The target is a phage tail protein from Oscillospiraceae.

Target sequence: MEKVKSSKSAVLLNVGTAESPDYKRIGKGVTSLPISYNPKTTTETYVDEDNATTSVDSYEISSDIEQTAIKDDPIFDYVDGIRRGLKTGSDCETTAVLVDIYNMTISSGSGTGKGQKFNATVTVSDFELSGGEIAKIKYKIGFNGDPTEVTVNIANGAITVGTASETE

Starting minibinder: SELEVELEELMAEFKMLEKAYKQYKKENPGDDSPPTLDMKELYEFLLEILKDQIPQLEEELEEEQEEEQEQGSSSSSNN

Backbone model:
């Protein structure tokens, strides 16, 4: 049986603190949410071989996002706060969770699934005040280091993230 | 089949959430306060997940039914 399954990822950004997380989904005012893995490789042809060998050394995982400015949207408020405050260093750092939404289970108005939690950097590059009514903000989410597996729960008006180990 | 049951359950969940979201919007007209906006986005997220899952399960069910028809046709034929 040959099946082509669509795999769609959701990005949950912590717009709170490490001590009091507040995860919100990036999506409102966004038309695409590509995840780029940017592999770094080494290719060698040894003197005793006819063909080259390629190895994967590391990944630079990121997402470049263009979002419509929407008043009181928590993602926009967070990102625009970085822009307006000209924040640098650790003030641009938070956590983010990548979730494969095909594998989430929805039951009784709630959703549960697994995700990969990364330390994240939010880099704001552009704020577009072009003519007309709609401003846009451009930013990059850098997914840093090795992820940890987490549990994602969507219920009771909130998205909560917990550790997968020990299942609490 | 099990796929038919799973599909019916997902479709029922979708309709329940769609109805709940419509009722929520009716009860909170023009309210763009942060708590209400969070709830609307939560409903939309859950509905988006189901909108992604349902067509994929429908395709799996259609392929299962086609395989059953092809196998049955081949098995029941002469030679």
């Amino acid at each position: 049986m040959e099946k082509v399954k669509s795999s769609k990822s959701a990005v949950l950004l912590n717009v709170g603190t490490a001590e009091s997380p507040d995860y919100k989904r990036i999506g409102k005012g966004v038309t695409s949410l590509p995840i780029s893995y940017n592999p770094k490789t080494t290719t060698e042809t040894y003197v005793d071989e006819d063909n080259a060998t390629t190895s994967v050394d590391s990944y630079e995982i990121s997402s470049d996002i263009e979002q419509t400015a929407i008043k009181d949207d928590p993602i926009f408020d967070y990102v625009d706060g970085i822009r307006r405050g000209l924040k640098t260093g650790s003030d641009c750092e938070t956590t983010a969770v990548l979730v494969d939404i095909y594998n989430m289970t929805i039951s009784s108005g709630s959703g549960t699934g697994k995700g990969q939690k990364f330390n994240a950097t939010v880099t704001v590059s552009d704020f577009e005040l072009s003519g007309g009514e709609i401003a846009k903000i451009k930013y990059k989410i850098g997914f840093n280091g090795d992820p940890t597996e987490v549990t994602v729960n969507i219920a009771n008006g909130a998205i909560t993230v917990g550790t997968a180990s020990e299942t609490e | 089949s099990e796929l038919e049951v799973e599909l019916e359950e997902l479709m029922a969940e979708f309709k329940m959430l769609e109805k709940a979201y419509k009722q929520y919007k009716k009860e909170n007209p023009g309210d763009d306060s942060p708590p209400t906006l969070d709830m609307k986005e939560l409903y939309e997220f859950l509905l988006e997940i189901l909108k992604d899952q349902i067509p994929q399960l429908e395709e799996e069910l259609e392929e299962e039914q086609e395989e059953e028809q092809e196998q049955g046709s081949s098995s029941s034929s002469n030679n």

All structures and effects on binding here are computed from a model of the complex, and none is measured.

With L37E+L42R, the binder's predicted hold on the target loosens sharply relative to the starting design, which remains the reference. In the binder's second helix, Leu37 rests against the target's Asp72, and Leu42 against its Ile154 and Gly157. The variant cannot be placed reliably, so the cause is an inference: glutamate would face another acid, and arginine would bring a charge to a nonpolar contact.

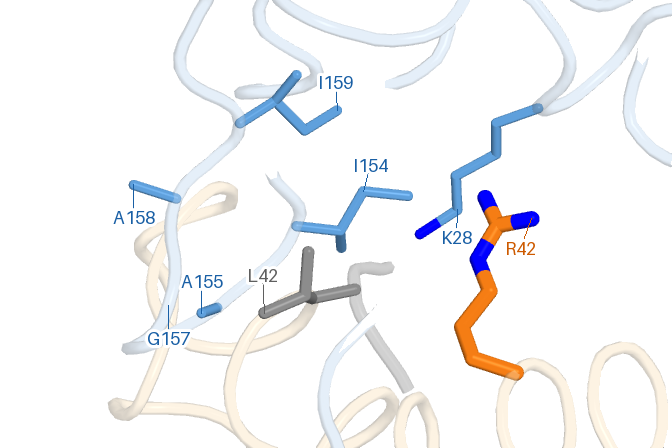
L42R laid onto the reference pose near target Ile154, Gly157 and Ile159, with the old side chain gray, the new one orange and target residues blue. Only one of the repeated predictions is pictured each time, with dashes for its possible hydrogen bonds; the description keeps to bonds found in a majority of the models.

D52E+E59D against the reference is roughly a tie in predicted binding. Binder Asp52 touches the target's Ile101, and the longer glutamate keeps that contact while reaching target Lys8 for a salt bridge. Binder Glu59 only grazes target Lys3, and aspartate finds no lasting partner. The new ion pair brings no net gain, perhaps because water competes well for surface charges, and neither mutation is kept.

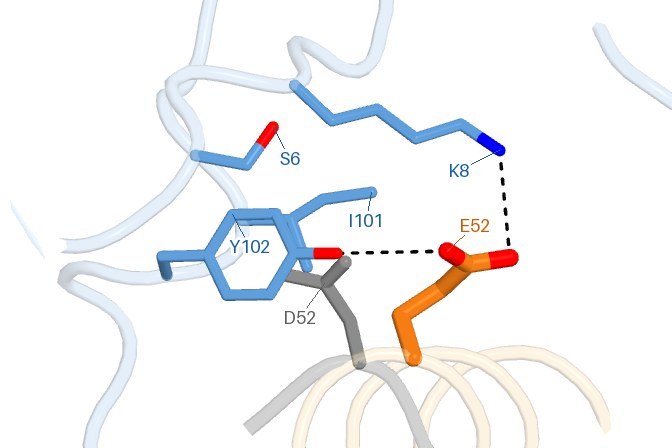
D52E beside target Ser6, Lys8, Ile101 and Tyr102.

With Q53H+E60D, the binder's predicted affinity falls steeply, and the model settles on no dependable pose. Binder Gln53 hydrogen-bonds to the target backbone at Ile101, Tyr102 and Met104, while Glu60 touches target Lys3 and pairs with Lys5. A rigid histidine ring may not reproduce the amide's geometry, and aspartate may fall short of the lysines. Either could contribute to the loss.

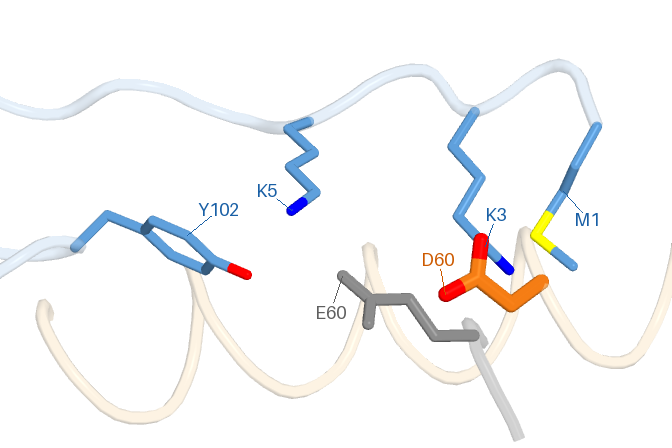
E60D laid onto the reference pose near target Lys3, Lys5 and Tyr102.

For the I49L+Q53D variant, the interface is predicted to bind far worse, and no trustworthy complex emerges. Binder Ile49 fits against a hydrophobic patch formed by the target's Ile101, Met104 and Ile106. Leucine is the same size but branches differently, which could spoil a close fit. Aspartate at binder position 53 is shorter than glutamine and cannot donate hydrogen bonds to backbone carbonyls, so it may be the more disruptive change.

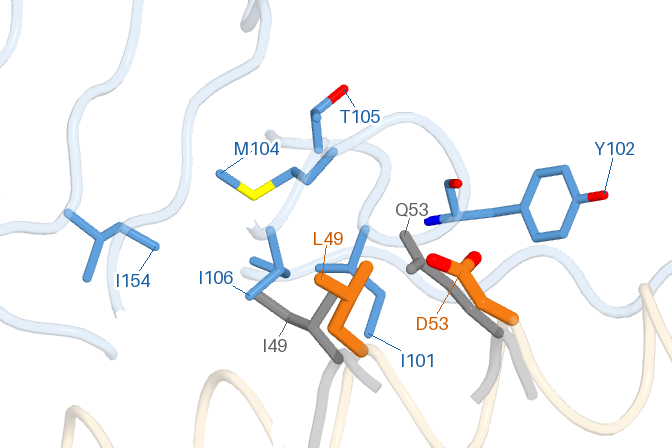
I49L+Q53D laid onto the reference pose near target Ile101, Tyr102, Met104 and Ile106.

Engineered into the reference, L42M+Q56R tightens predicted binding, and this variant becomes the new reference. Binder Met42 gives up leucine's contact with target Ile154 and lies along Ala155, Asn156 and Gly157. Binder Arg56 keeps glutamine's contact with target Tyr102 and turns a simple touch on Ser6 into a backbone hydrogen bond. Elsewhere, binder Met39, Leu46 and Asp52 pick up target Asn156, Ser110 and Lys8, respectively. Flexible, uncharged methionine plausibly follows the target's turn well, and arginine offers reach and hydrogen-bond donors, but their separate shares are unknown.

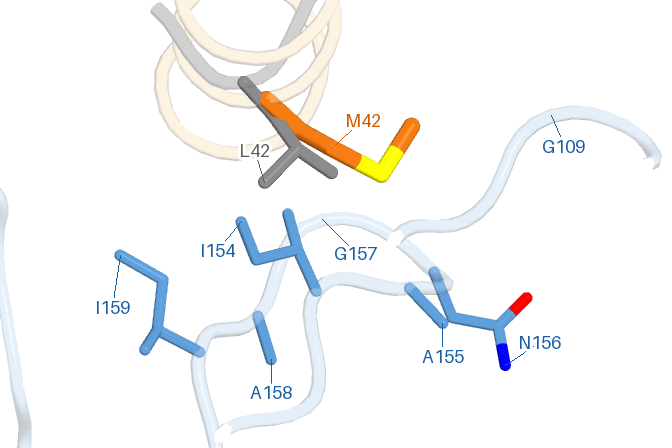
L42M beside target Ile154, Ala155, Asn156 and Gly157.

With I49Y+R56N, the modelled hold on the target loosens drastically, leaving the binder's position uncertain. Tyrosine puts a large ring and a hydroxyl where binder Ile49 meets the target's Ile101, Met104 and Ile106. Asparagine is probably too short to keep Arg56's hydrogen bond to target Ser6. Crowding at one site and lost reach at the other are both plausible.

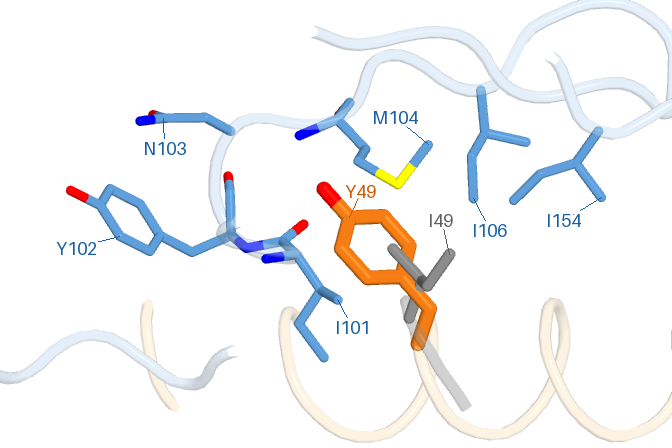
I49Y laid onto the reference pose near target Ile101, Met104 and Ile106.

Comparing F45M+E59F with the reference, the predicted advantage goes to the reference by a wide margin, and the variant has no reliable placement. Binder Phe45 sits among the target's Ala10, Leu12, Arg25, Ile154 and Ile159, a mostly hydrophobic surface built from strands. Methionine is nonpolar but lacks the broad, flat ring that spans these residues. Binder Glu59 has no stable contact to lose, so suspicion falls mainly on position 45, although an exposed phenylalanine at 59 could carry its own cost.

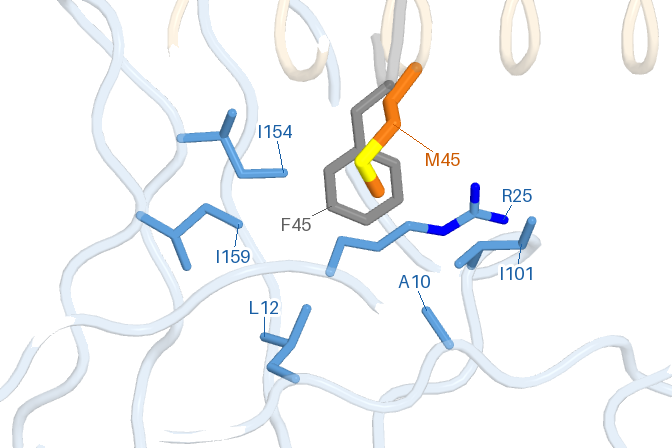
F45M laid onto the reference pose among target Ala10, Leu12, Arg25, Ile154 and Ile159.

With F45Y+L46S, computed affinity drops a long way, and the model cannot dock the binder convincingly. Tyrosine keeps the ring at binder position 45 but adds a hydroxyl that may find neither room nor a partner. Serine removes most of the nonpolar bulk that binder Leu46 sets against target Ser110 and Ile154. Both mutations make the middle of the interface more polar, which probably suits it poorly.

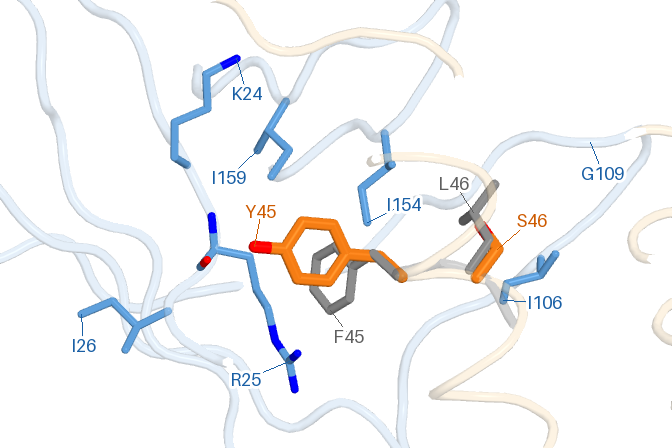
F45Y+L46S laid onto the reference pose near target Arg25, Ile106, Ile154 and Ile159.

The L50Y+E63Q variant is expected to bind much worse than the reference. Binder Tyr50 still touches target Ile106, as leucine does, while neutral Gln63 loses the salt bridge to target Lys3. Binder Met42 and Leu46 gain contacts with target Ile154 and Gly109, respectively, but binder Met39 leaves target Asn156. In the binder's first helix, Glu13 loses both target Ser107 and its hydrogen bond to the Ser108 backbone. The bulky ring may shift how the helices sit, though its effect cannot be separated from the lost charge.

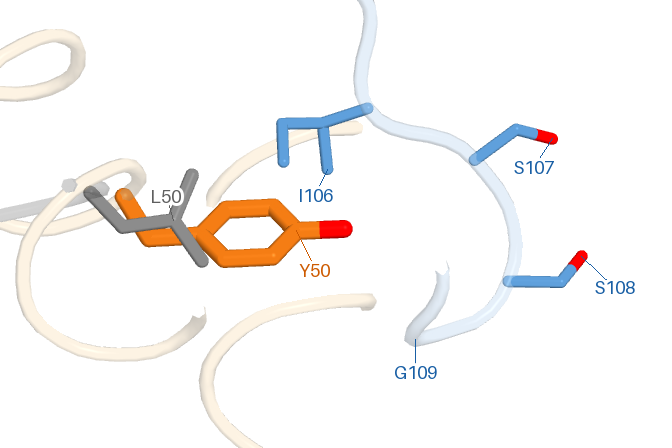
L50Y beside target Ile106, Ser107, Ser108 and Gly109.

Introduced into the reference, L46H+R56Q loosens predicted binding. Binder His46 keeps leucine's contacts with target Ser110 and Ile154, adds Ile106 and Gly111, and hydrogen-bonds to the Ile154 backbone. However, neighboring Phe45 loses target Leu12 and Ile159, and binder Asp52 loses target Lys8. Back at glutamine, binder position 56 only brushes target Val4, Lys5 and Tyr102, with no hydrogen bond to Ser6. Histidine's added contacts apparently do not make up for a less fully seated Phe45 and the missing arginine.

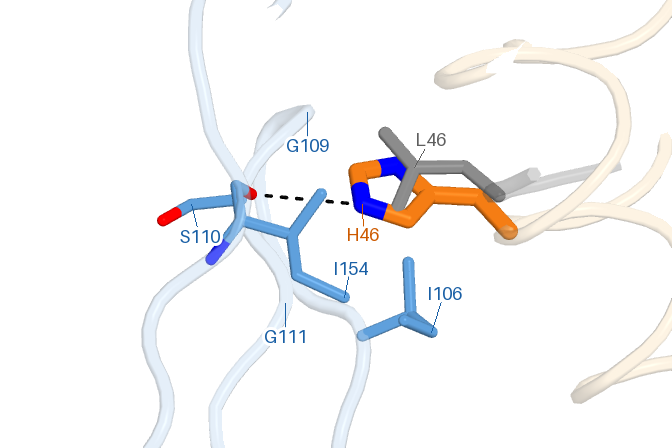
L46H beside target Ile106, Ser110, Gly111 and Ile154.

With F45I+I49F, the binder's expected hold weakens greatly, and its pose is unresolved. The mutations swap binder side chains one helical turn apart, leaving the composition unchanged. Isoleucine probably underfills the space by target Leu12 and Ile159, while phenylalanine may crowd target Ile101, Met104 and Ile106. This suggests that each site needs a particular shape as well as hydrophobicity.

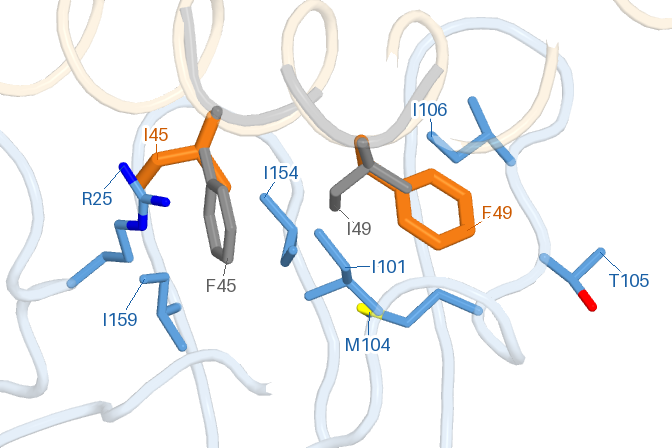
F45I+I49F laid onto the reference pose near target Ile101, Met104, Ile106, Ile154 and Ile159.

Between M39I+F45T and the reference, predicted binding strongly favors the reference, and the variant's contacts are too uncertain to read. Binder Met39 lies against target Asn156 and Gly157, which the shorter isoleucine may struggle to reach. Small, polar threonine would leave much of the target surface under Phe45 uncovered. Both new residues also branch at the beta carbon, which tends to make a helix less stable.

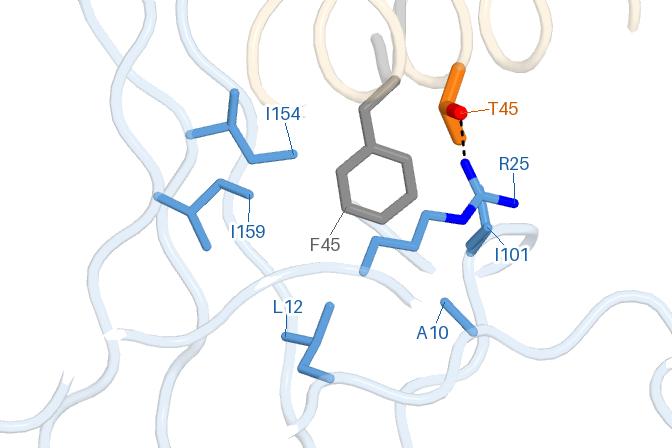
F45T among target Ala10, Leu12, Arg25, Ile154 and Ile159.

With E13D+F45M, predicted affinity falls heavily, with no well-defined pose. Binder Glu13 touches target Ser107 and hydrogen-bonds to the Ser108 backbone, a reach that aspartate may lack. F45M now accompanies a large loss with two different partner mutations, which points toward the missing ring without clearing E13D.

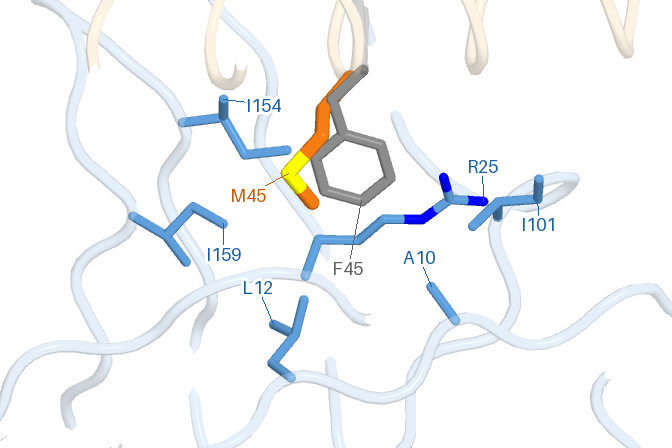
F45M laid onto the reference pose near target Leu12, Arg25, Ile101 and Ile159.

For F45Y+E63R, the interface is computed to bind far worse, and the model gives no credible arrangement. Arginine at binder position 63 would turn the salt bridge with target Lys3 into a meeting of like charges. Tyrosine at binder position 45 shares in a large loss here even with Leu46 intact, consistent with its hydroxyl being unwelcome, though the charge reversal could also be responsible.

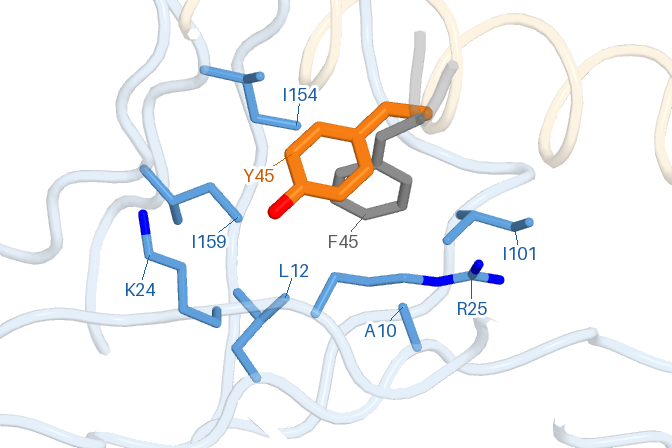
F45Y laid onto the reference pose near target Leu12, Lys24, Arg25 and Ile159.

Built into the reference, M16R+P35R strengthens predicted binding, and both mutations are carried forward. Neither binder position holds a steady contact with the target before or after the change. The gain at the interface is a hydrogen bond from binder Glu13 to the backbone of target Gly109. Position 16 is in the first helix and 35 is early in the second, so the arginines may alter how the helices sit, but direct contacts do not explain the result.

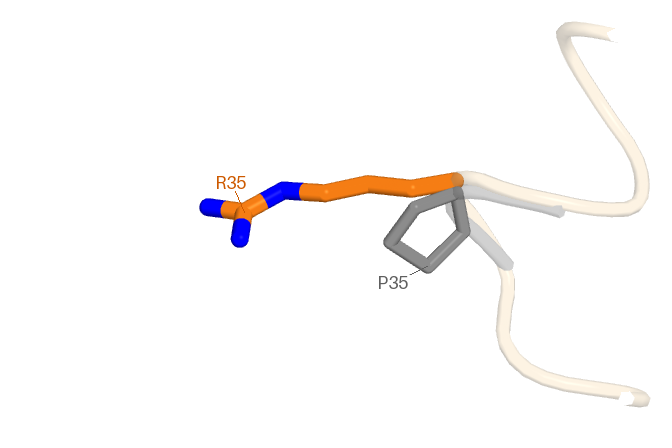
P35R, with no target residue close enough to be drawn.

The best design overall carries M16R+P35R+L42M+Q56R. It is predicted to bind far better than the starting design, and its interface is modelled with confidence.

Final sequence: SELEVELEELMAEFKRLEKAYKQYKKENPGDDSPRTLDMKEMYEFLLEILKDQIPRLEEELEEEQEEEQEQGSSSSSNN

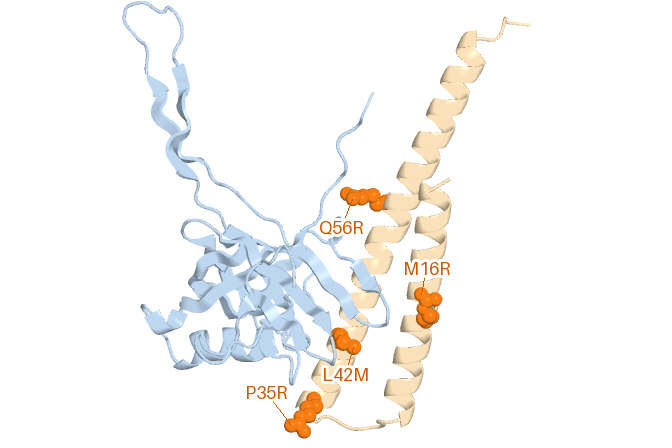
The whole final complex, with the target pale blue, the binder pale orange and the side chains that differ from the start as orange spheres.

The predictions favor a helix that presents a closely fitted hydrophobic face, though every variant changes two residues and so single-position preferences are inferred. Binder position 45 appears to need phenylalanine against target Ala10, Leu12, Arg25, Ile154 and Ile159, and position 49 isoleucine against target Ile101, Met104 and Ile106. Leucines at binder positions 46 and 50 extend that face over target Ile106, and methionines at 39 and 42 follow the target's turn at Asn156 and Gly157.

Around this core, the predictions favor long polar side chains that reach the target backbone: binder Glu13 to Ser108 and Gly109, Gln53 to Ile101 and Met104, and Arg56 to Ser6, despite the like charge of target Lys5 nearby. Binder acids complement the basic rim, with Asp38 at target Lys24, Glu41 and Glu48 at Arg25, and Asp52 at Lys8, where glutamate also seems tolerated. Arginines at binder positions 16 and 35 help as a pair, apparently indirectly.

The changes to avoid, on these predictions, are replacing binder Phe45, Ile49 or Gln53, putting polar or charged residues at 42 or 46, adding a ring at 50, and shortening Arg56. Shortening Glu13 or Glu60, or removing the negative charge at 63, also appears only in variants predicted to bind much worse, although their partner mutations could account for that.